How does a binder grip a surface where exposed hydrophobic side chains sit among charged and polar ones? It has to cover the former while compensating the latter for any water they lose. We meet this problem on the strands and loops of a MORN repeat variant from Salipaludibacillus aurantiacus. The structures and binding effects we discuss are computed estimates that experiments would have to confirm.

Here is the target: MVKYNVVKIEYHDKNGKKIKFDCQDVELFDNTPEYTGYWSAERVTYKDFRLTEKNRSQFIFYTDQHIRLEGRGAVQSNGQNGYSIIGEGELVRK

And here is our starting nanobody: QVQLQESGGGLVQAGGSLRLSCAASGTSVSTNYFGWYRQAPGKQREWVAGILKSGITLYADFVKGRFTISRDNAKNTVFLQMNSLKPEDTAVYYCNRPRFGRKPGDQPWGKGTQVTVSS

Here is the predicted structure of the unmutated complex.
């Protein structure tokens, strides 16, 4: 398992509009070296994020070490704890 | 204490179907993400499908519409309907409620259920 501190997330909404927002206290957990397709981003907060809950999206994660990771996933609401982005397939370093 | 019991595996000819079940206790299938995973001999365990608490379903690319994950909240059970089975689907299948943000080895895996697909 590899952990990253995420500083920015980018995705396209259902209309194809690029959404890019700064993150605070977001962690990306990549279990792909041990378990293919097993990754998540945790404690994601963004007031308009709910617009993607019904659809899968391609997400780009920008880390505090200038590493960029990309993967397809879906959003799950955790109530007061913000959101998770749960992976659907590989998480690829770019 | 979370317990997961997988069942429904067996021997089936290529092109056949199986329905796997995962009975959960100590956790709710309606309020947590649940996933199906599989491991063939000599290979890494791999994610197959997932169902979010919202009901959104996710599938690995190799599934290609052949499998369907679902749940029955009243029975607290998650299912994997597997159609058009191929020999490469032969594996032990596991369900899990992952605790994201923790190592996979920190969560007890069940015994799984064997699926064997003959040509």
């Amino acid at each position: 398992m590899v952990k990253y501190n995420v500083v920015k997330i980018e995705y396209h909404d259902k209309n194809g509009k690029k959404i890019k927002f700064d993150c605070q206290d977001v962690e990306l957990f990549d279990n792909t070296p041990e378990y293919t397709g097993y990754w998540s981003a945790e404690r994601v907060t963004y007031k308009d994020f709910r617009l993607t809950e019904k659809n899968r999206s391609q997400f780009i994660f920008y880390t505090d070490q200038h590493i960029r990771l990309e993967g397809r996933g879906a959003v799950q609401s955790n109530g007061q704890n913000g959101y998770s982005i749960i992976g659907e397939g590989e998480l690829v370093r770019k | 204490q979370v317990q997961l019991q997988e069942s429904g595996g067996g021997l089936v000819q290529a092109g056949g179907s199986l329905r796997l079940s995962c009975a959960a206790s100590g956790t709710s299938v309606s309020t947590n993400y649940f996933g199906w995973y599989r491991q063939a001999p000599g290979k890494q365990r791999e994610w197959v499908a997932g169902i979010l608490k919202s009901g959104i379903t996710l599938y690995a690319d190799f599934v290609k519409g052949r499998f369907t994950i679902s749940r029955d909240n009243a029975k607290n059970t998650v299912f994997l309907q597997m159609n058009s089975l191929k020999p490469e689907d032969t594996a032990v299948y596991y369900c899990n409620r992952p605790r994201f943000g923790r190592k996979p080895g920190d969560q007890p895996w069940g015994k799984g259920t064997q699926v064997t697909v003959s040509s």

We number each chain sequentially, without an antibody numbering scheme. The nanobody touches the target through its framework and its three variable loops, the CDRs. Each variant is compared with the parent sequence, the best design up to that point.

## Variant 1: P98F

After P98F, in CDR3, the interface is predicted to be less stable. Proline and phenylalanine both rest against target Tyr38. Nearby, the backbone of binder Arg99 gains a hydrogen bond to that tyrosine, but binder Leu58 loses target Ala74. The larger ring may disturb the wider fit, and we keep proline.

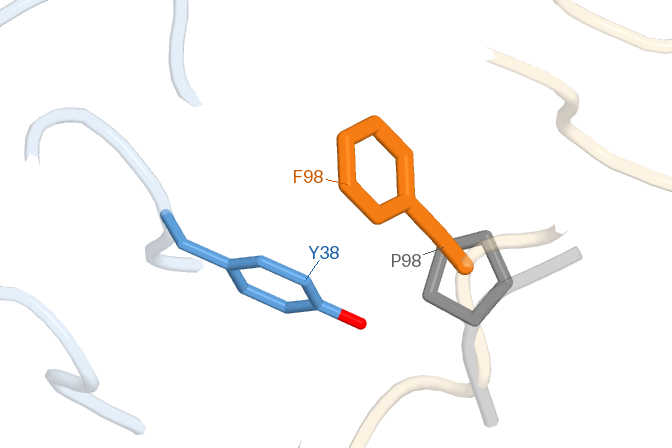
P98F beside target Tyr38, with the old side chain gray, the new one orange and the target blue. In every panel, a dashed line is a polar contact in that particular model; only those that persist from model to model count as bonds in the text.

## Variant 2: Y33P

According to the structural model, Y33P greatly decreases binding. This CDR1 tyrosine lies against target Ile86, and with proline the nanobody cannot be placed reliably. Proline removes an aromatic surface and constrains the backbone, and either could be responsible. Tyrosine stays.

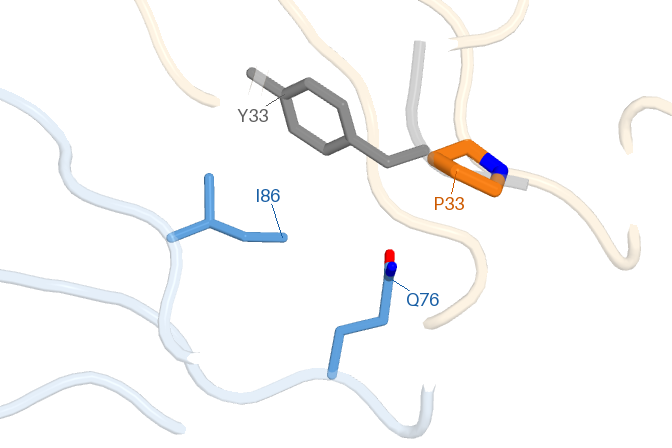
Y33P with target Gln76 and Ile86.

## Variant 3: F34M

The F34M substitution is predicted to boost affinity. Neither side chain at this CDR1 position holds a steady target contact. Elsewhere, binder Trp47 gains target Tyr38, binder Ile56 replaces Leu58 against target Ala74, and binder Pro104 leaves target Asn31. The benefit looks indirect, perhaps arising from the nanobody's internal packing. F34M enters the parent sequence.

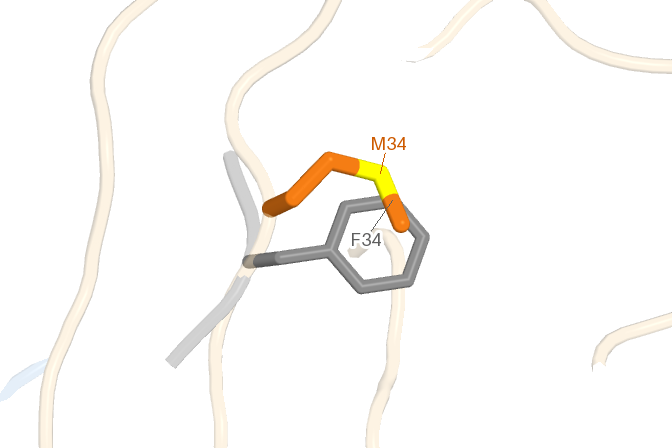
F34M, with no target residue close enough to draw.

## Variant 4: K53T

For K53T, in CDR2, the predicted binding outlook is negative. Threonine still touches target Gln76 and keeps its backbone hydrogen bond there, but lysine's bond to the backbone of target Ser77 disappears, probably because threonine is shorter. The nanobody shifts, taking its Trp47 off target Tyr38 and its Leu52 off target Ile86. The parent sequence is unchanged.

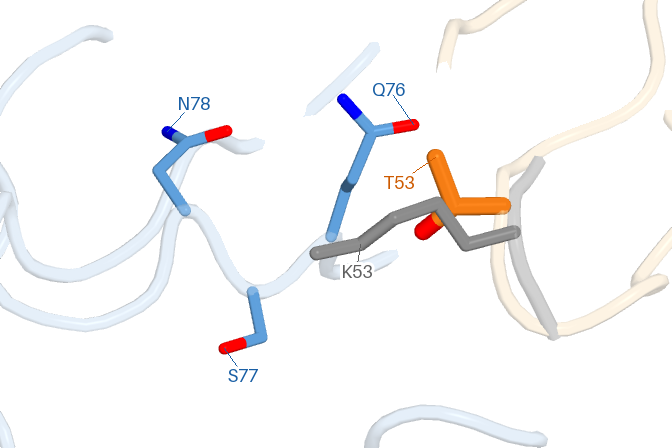
K53T near target Gln76, Ser77 and Asn78.

## Variant 5: L52G and F100K

With L52G and F100K, the modelled interface is far less stable. In the parent sequence, CDR2's Leu52 covers target Ala74, Gln76 and Ile86, while CDR3's Phe100 meets target Thr36, Asn78, Ser84 and Ile86. The variant finds no dependable binding arrangement. Losing hydrophobic cover is a plausible cause, though we cannot apportion it between the substitutions. We take neither.

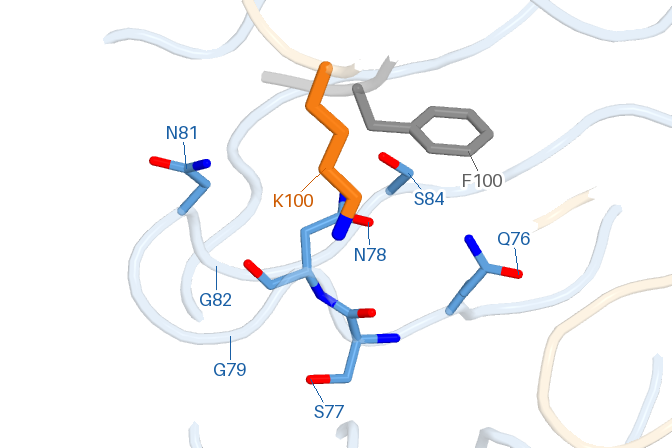
F100K laid onto the earlier design's pose, near target Gln76, Asn78 and Ser84.

## Variant 6: R99G

The model suggests that R99G decreases binding. The CDR3 arginine has no steady partner here, and glycine only grazes target Tyr38 and Ser40. The nanobody moves and gains hydrogen bonds, yet its Trp47 loses target Gly37 and Tyr38, and its Leu52 loses target Ile86. Glycine may loosen the loop at the expense of packing, so we retain arginine.

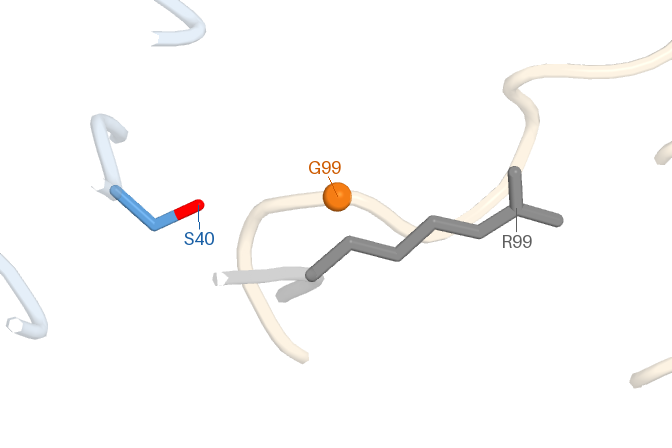
R99G near target Ser40, with the old binder laid onto the new pose.

## Variant 7: S54K and F100Q

Together, S54K and F100Q are expected to compromise affinity. In CDR2, lysine makes fuller contact with target Glu53 than serine does. In CDR3, glutamine merely brushes target Glu42, Gln76 and Asn78, giving up phenylalanine's packing, including that against target Ile86. That loss may outweigh the gain, but neither substitution is tested alone. Both are dropped.

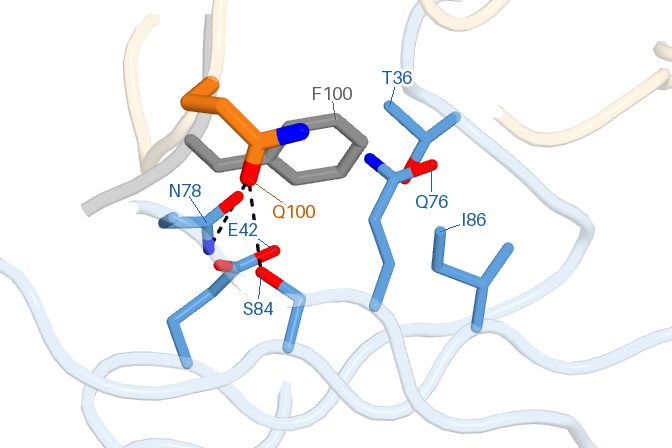
F100Q among target Thr36, Glu42, Gln76, Asn78, Ser84 and Ile86.

## Variant 8: L52N

The computed binding outlook for L52N is strongly negative. Leucine's fit against target Ala74, Gln76 and Ile86 gives way to a complex with no trustworthy geometry. Asparagine is roughly similar in size but polar, which suggests that this patch needs a nonpolar partner. Leucine remains.

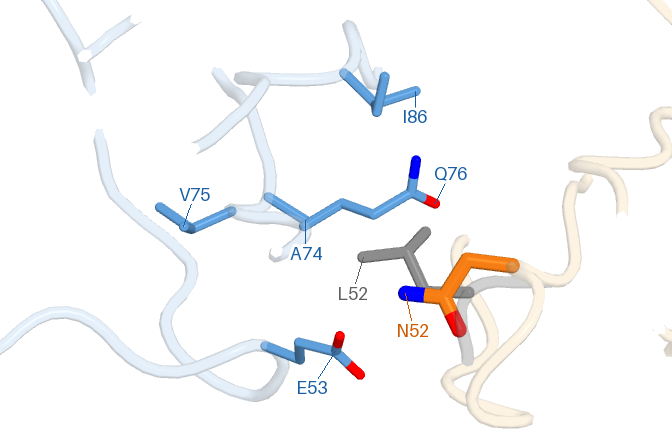
L52N facing target Ala74, Gln76 and Ile86.

## Variant 9: L58F and D106W

After L58F and D106W, the interface is predicted to be much less stable. CDR2's Leu58 touches target Arg56, Ile86 and Glu88, whereas phenylalanine touches target Arg56 and Ala74. Neither residue at CDR3 position 106 makes lasting contact. The nanobody repositions, bringing other side chains onto target Tyr38 while its Trp47 and Leu52 lose contacts. Bulk at position 58 may be the trouble, though the tryptophan could act indirectly. We discard the pair.

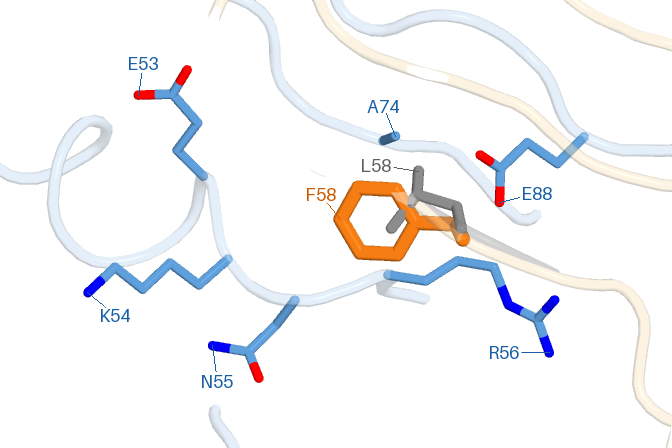
L58F near target Arg56, Ala74 and Glu88, with the old binder laid onto the new pose.

## Variant 10: Y33I and G101R

In the model, Y33I with G101R sharply decreases binding. Beforehand, binder Tyr33 sits against target Ile86 and CDR3's Gly101 skims target Glu42. You might expect arginine to suit that acid, but the variant's placement is too uncertain to assign contacts or separate the two effects. The parent sequence stands.

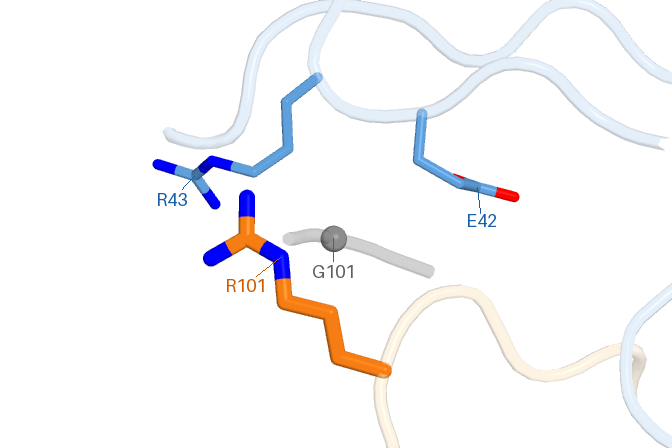
G101R laid onto the earlier design's pose, beside target Glu42 and Arg43.

## Variant 11: K53T and T57E

The K53T and T57E substitutions raise predicted affinity. Both CDR2 positions keep their backbone hydrogen bonds, to target Gln76 and Arg56 respectively. As the nanobody shifts, its Tyr37, Leu58 and Phe100 gain target Tyr38, Ala74 and Phe29 in turn, while its Trp47 and Ile56 lose some packing.

Recall that K53T alone hurts this same parent sequence, so T57E makes the difference, at least alongside threonine. Attraction between glutamate and target Arg56 is a reasonable guess, although no salt bridge appears. We carry both forward.

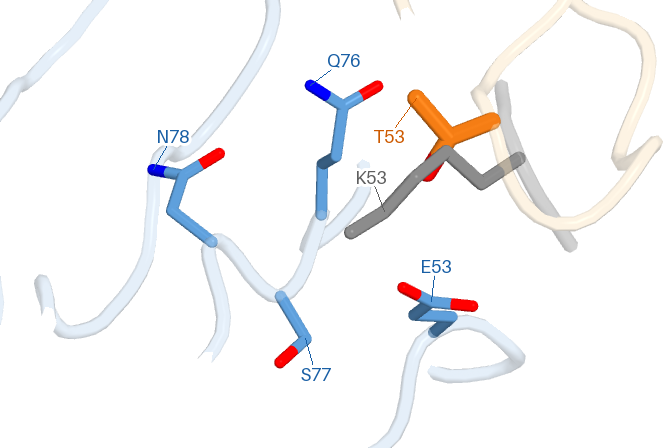
K53T with target Glu53, Gln76, Ser77 and Asn78.

## Variant 12: S28I

For S28I, the modelled binding outlook is unfavorable. Neither serine nor isoleucine at this CDR1 position consistently reaches the target, so the contacts do not explain the result. We keep serine.

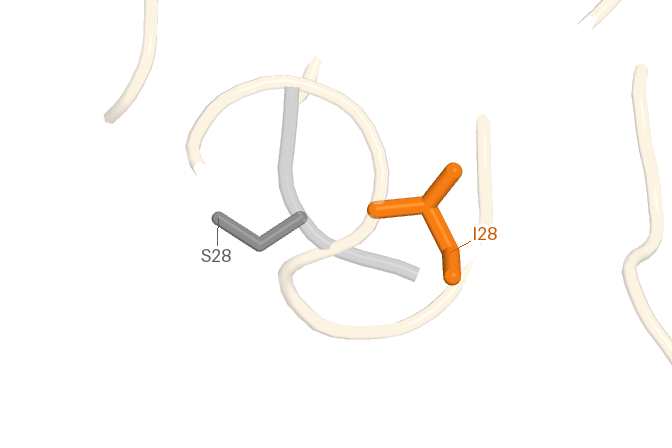
S28I, with no target residue within drawing distance.

## Variant 13: R99G

With R99G in the current parent sequence, the computed interface is far less stable. Arginine's glancing contact with target Tyr38 becomes equally faint contact with target Phe29, Ser40 and Glu42. The binder moves again, and despite gains elsewhere, its Leu58 loses target Ile86, its Tyr59 loses a hydrogen bond to target Glu88, and its Phe100 leaves target Phe29. Arginine stays, and its role may be to shape the loop.

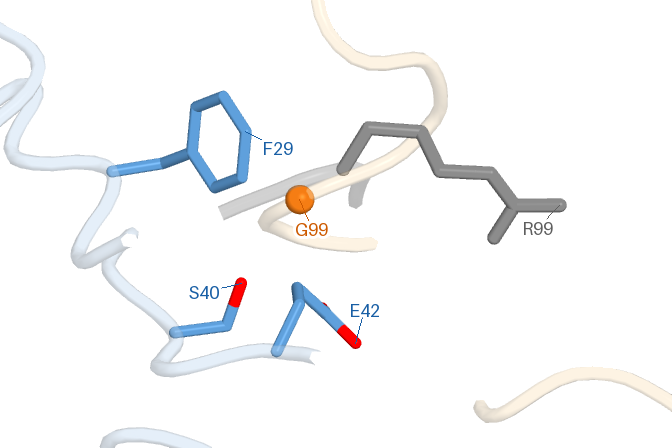
R99G near target Phe29, Ser40 and Glu42, with the old binder laid onto the new pose.

## Variant 14: I56V

According to the model, I56V leaves binding about the same. This CDR2 isoleucine leans on target Glu53 and Lys54, while the shorter valine scarcely reaches target Lys54 and Arg56. Binder Leu58 also loses target Ile86. These contacts apparently contribute little, and without a gain we keep isoleucine.

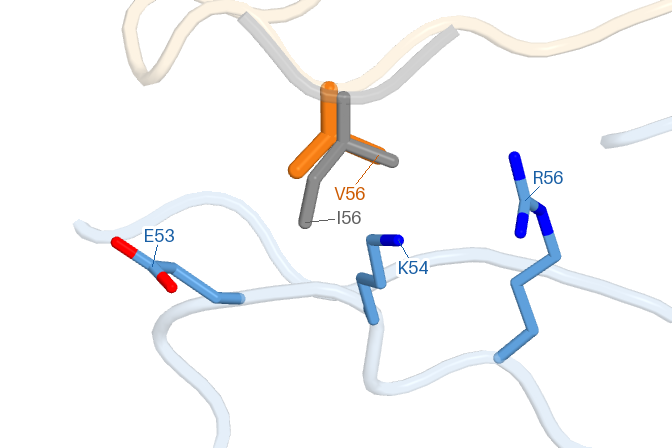
I56V alongside target Glu53, Lys54 and Arg56.

## Variant 15: L58S

The L58S substitution is predicted to improve affinity. Leucine touches target Arg56, Ala74, Ile86 and Glu88. Serine keeps the arginine contact and hydrogen-bonds to the glutamate, as does binder Tyr33 in the shifted complex. Binder Gln44 gains a bond to target Thr36, though binder Tyr59 and Pro104 lose contacts. A small hydroxyl-bearing side chain plausibly suits the target's carboxylate better than a hydrocarbon does. L58S joins the parent sequence.

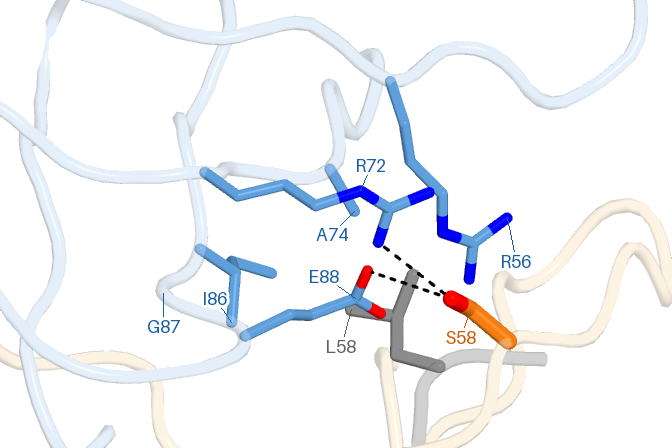
L58S among target Arg56, Ala74, Ile86 and Glu88.

## Variant 16: Y33I and S58L

For Y33I with S58L, the predicted binding outlook is very poor. Isoleucine settles against target Gln76 and Ile86, and leucine against target Ala74, Ile86 and Glu88. But both hydroxyls are gone, along with their hydrogen bonds to that glutamate, and the nanobody shifts. Nonpolar packing seems unable to replace those bonds, although we cannot separate the two losses. Neither substitution is kept.

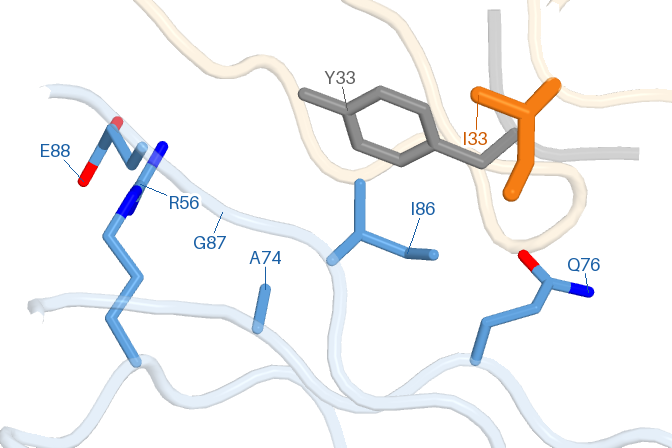
Y33I with target Ala74, Gln76, Ile86 and Glu88.

## Variant 17: T53Q

After T53Q, the interface is expected to be about as stable as before. Threonine lies against target Gln76 and hydrogen-bonds to it through both backbone and side chain, while glutamine only grazes target Gln76 and Ser77. The contacts do not explain why this costs so little. We stay with threonine.

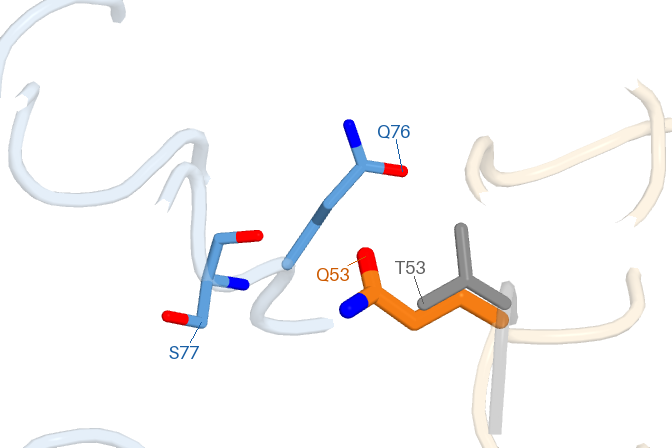
T53Q next to target Gln76 and Ser77.

## What the target asks of a binder

The best design is variant 15, which carries F34M, K53T, T57E and L58S and is predicted to bind far better than our starting nanobody.

Its sequence is: QVQLQESGGGLVQAGGSLRLSCAASGTSVSTNYMGWYRQAPGKQREWVAGILTSGIESYADFVKGRFTISRDNAKNTVFLQMNSLKPEDTAVYYCNRPRFGRKPGDQPWGKGTQVTVSS

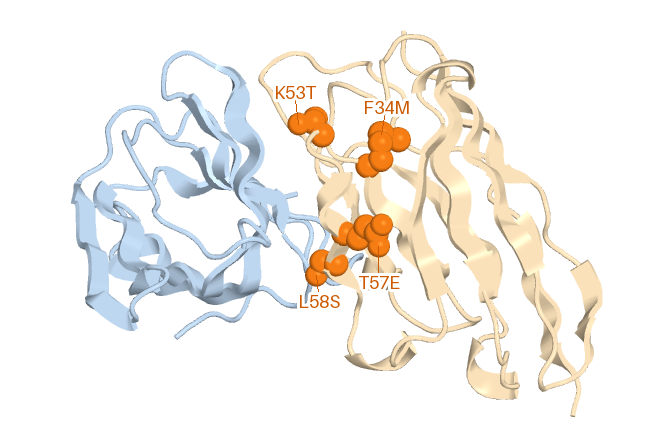
The whole final complex, with the target pale blue, the binder pale orange and the side chains that differ from the start as orange spheres.

In this confidently modelled interface, the binder's framework residues Tyr37, Gln44, Arg45, Trp47 and Trp109 hold the target loop from Thr32 to Tyr38. In CDR3, Phe100 lies against target Phe29, Tyr38, Trp39 and Ser40, while binder Arg99 and Arg102 form salt bridges with target Glu42 and Glu27.

The predictions favor matching this mixed surface patch by patch. On the binder, that means nonpolar Leu52 over target Ala74, probably an aromatic ring at position 100, and hydroxyls from Tyr33 and Ser58 for target Glu88. They also favor binder Met34 and, alongside Thr53, Glu57, whose benefits may be indirect. Binder position 56 tolerates valine, and position 53 tolerates glutamine in the final background.

They disfavor a polar amide at binder position 52, proline at 33, glycine at 99, phenylalanine at 98 and isoleucine at 28. Isoleucine at 33, phenylalanine at 58 and polar replacements at 100 also look best avoided, though that evidence comes only from paired substitutions.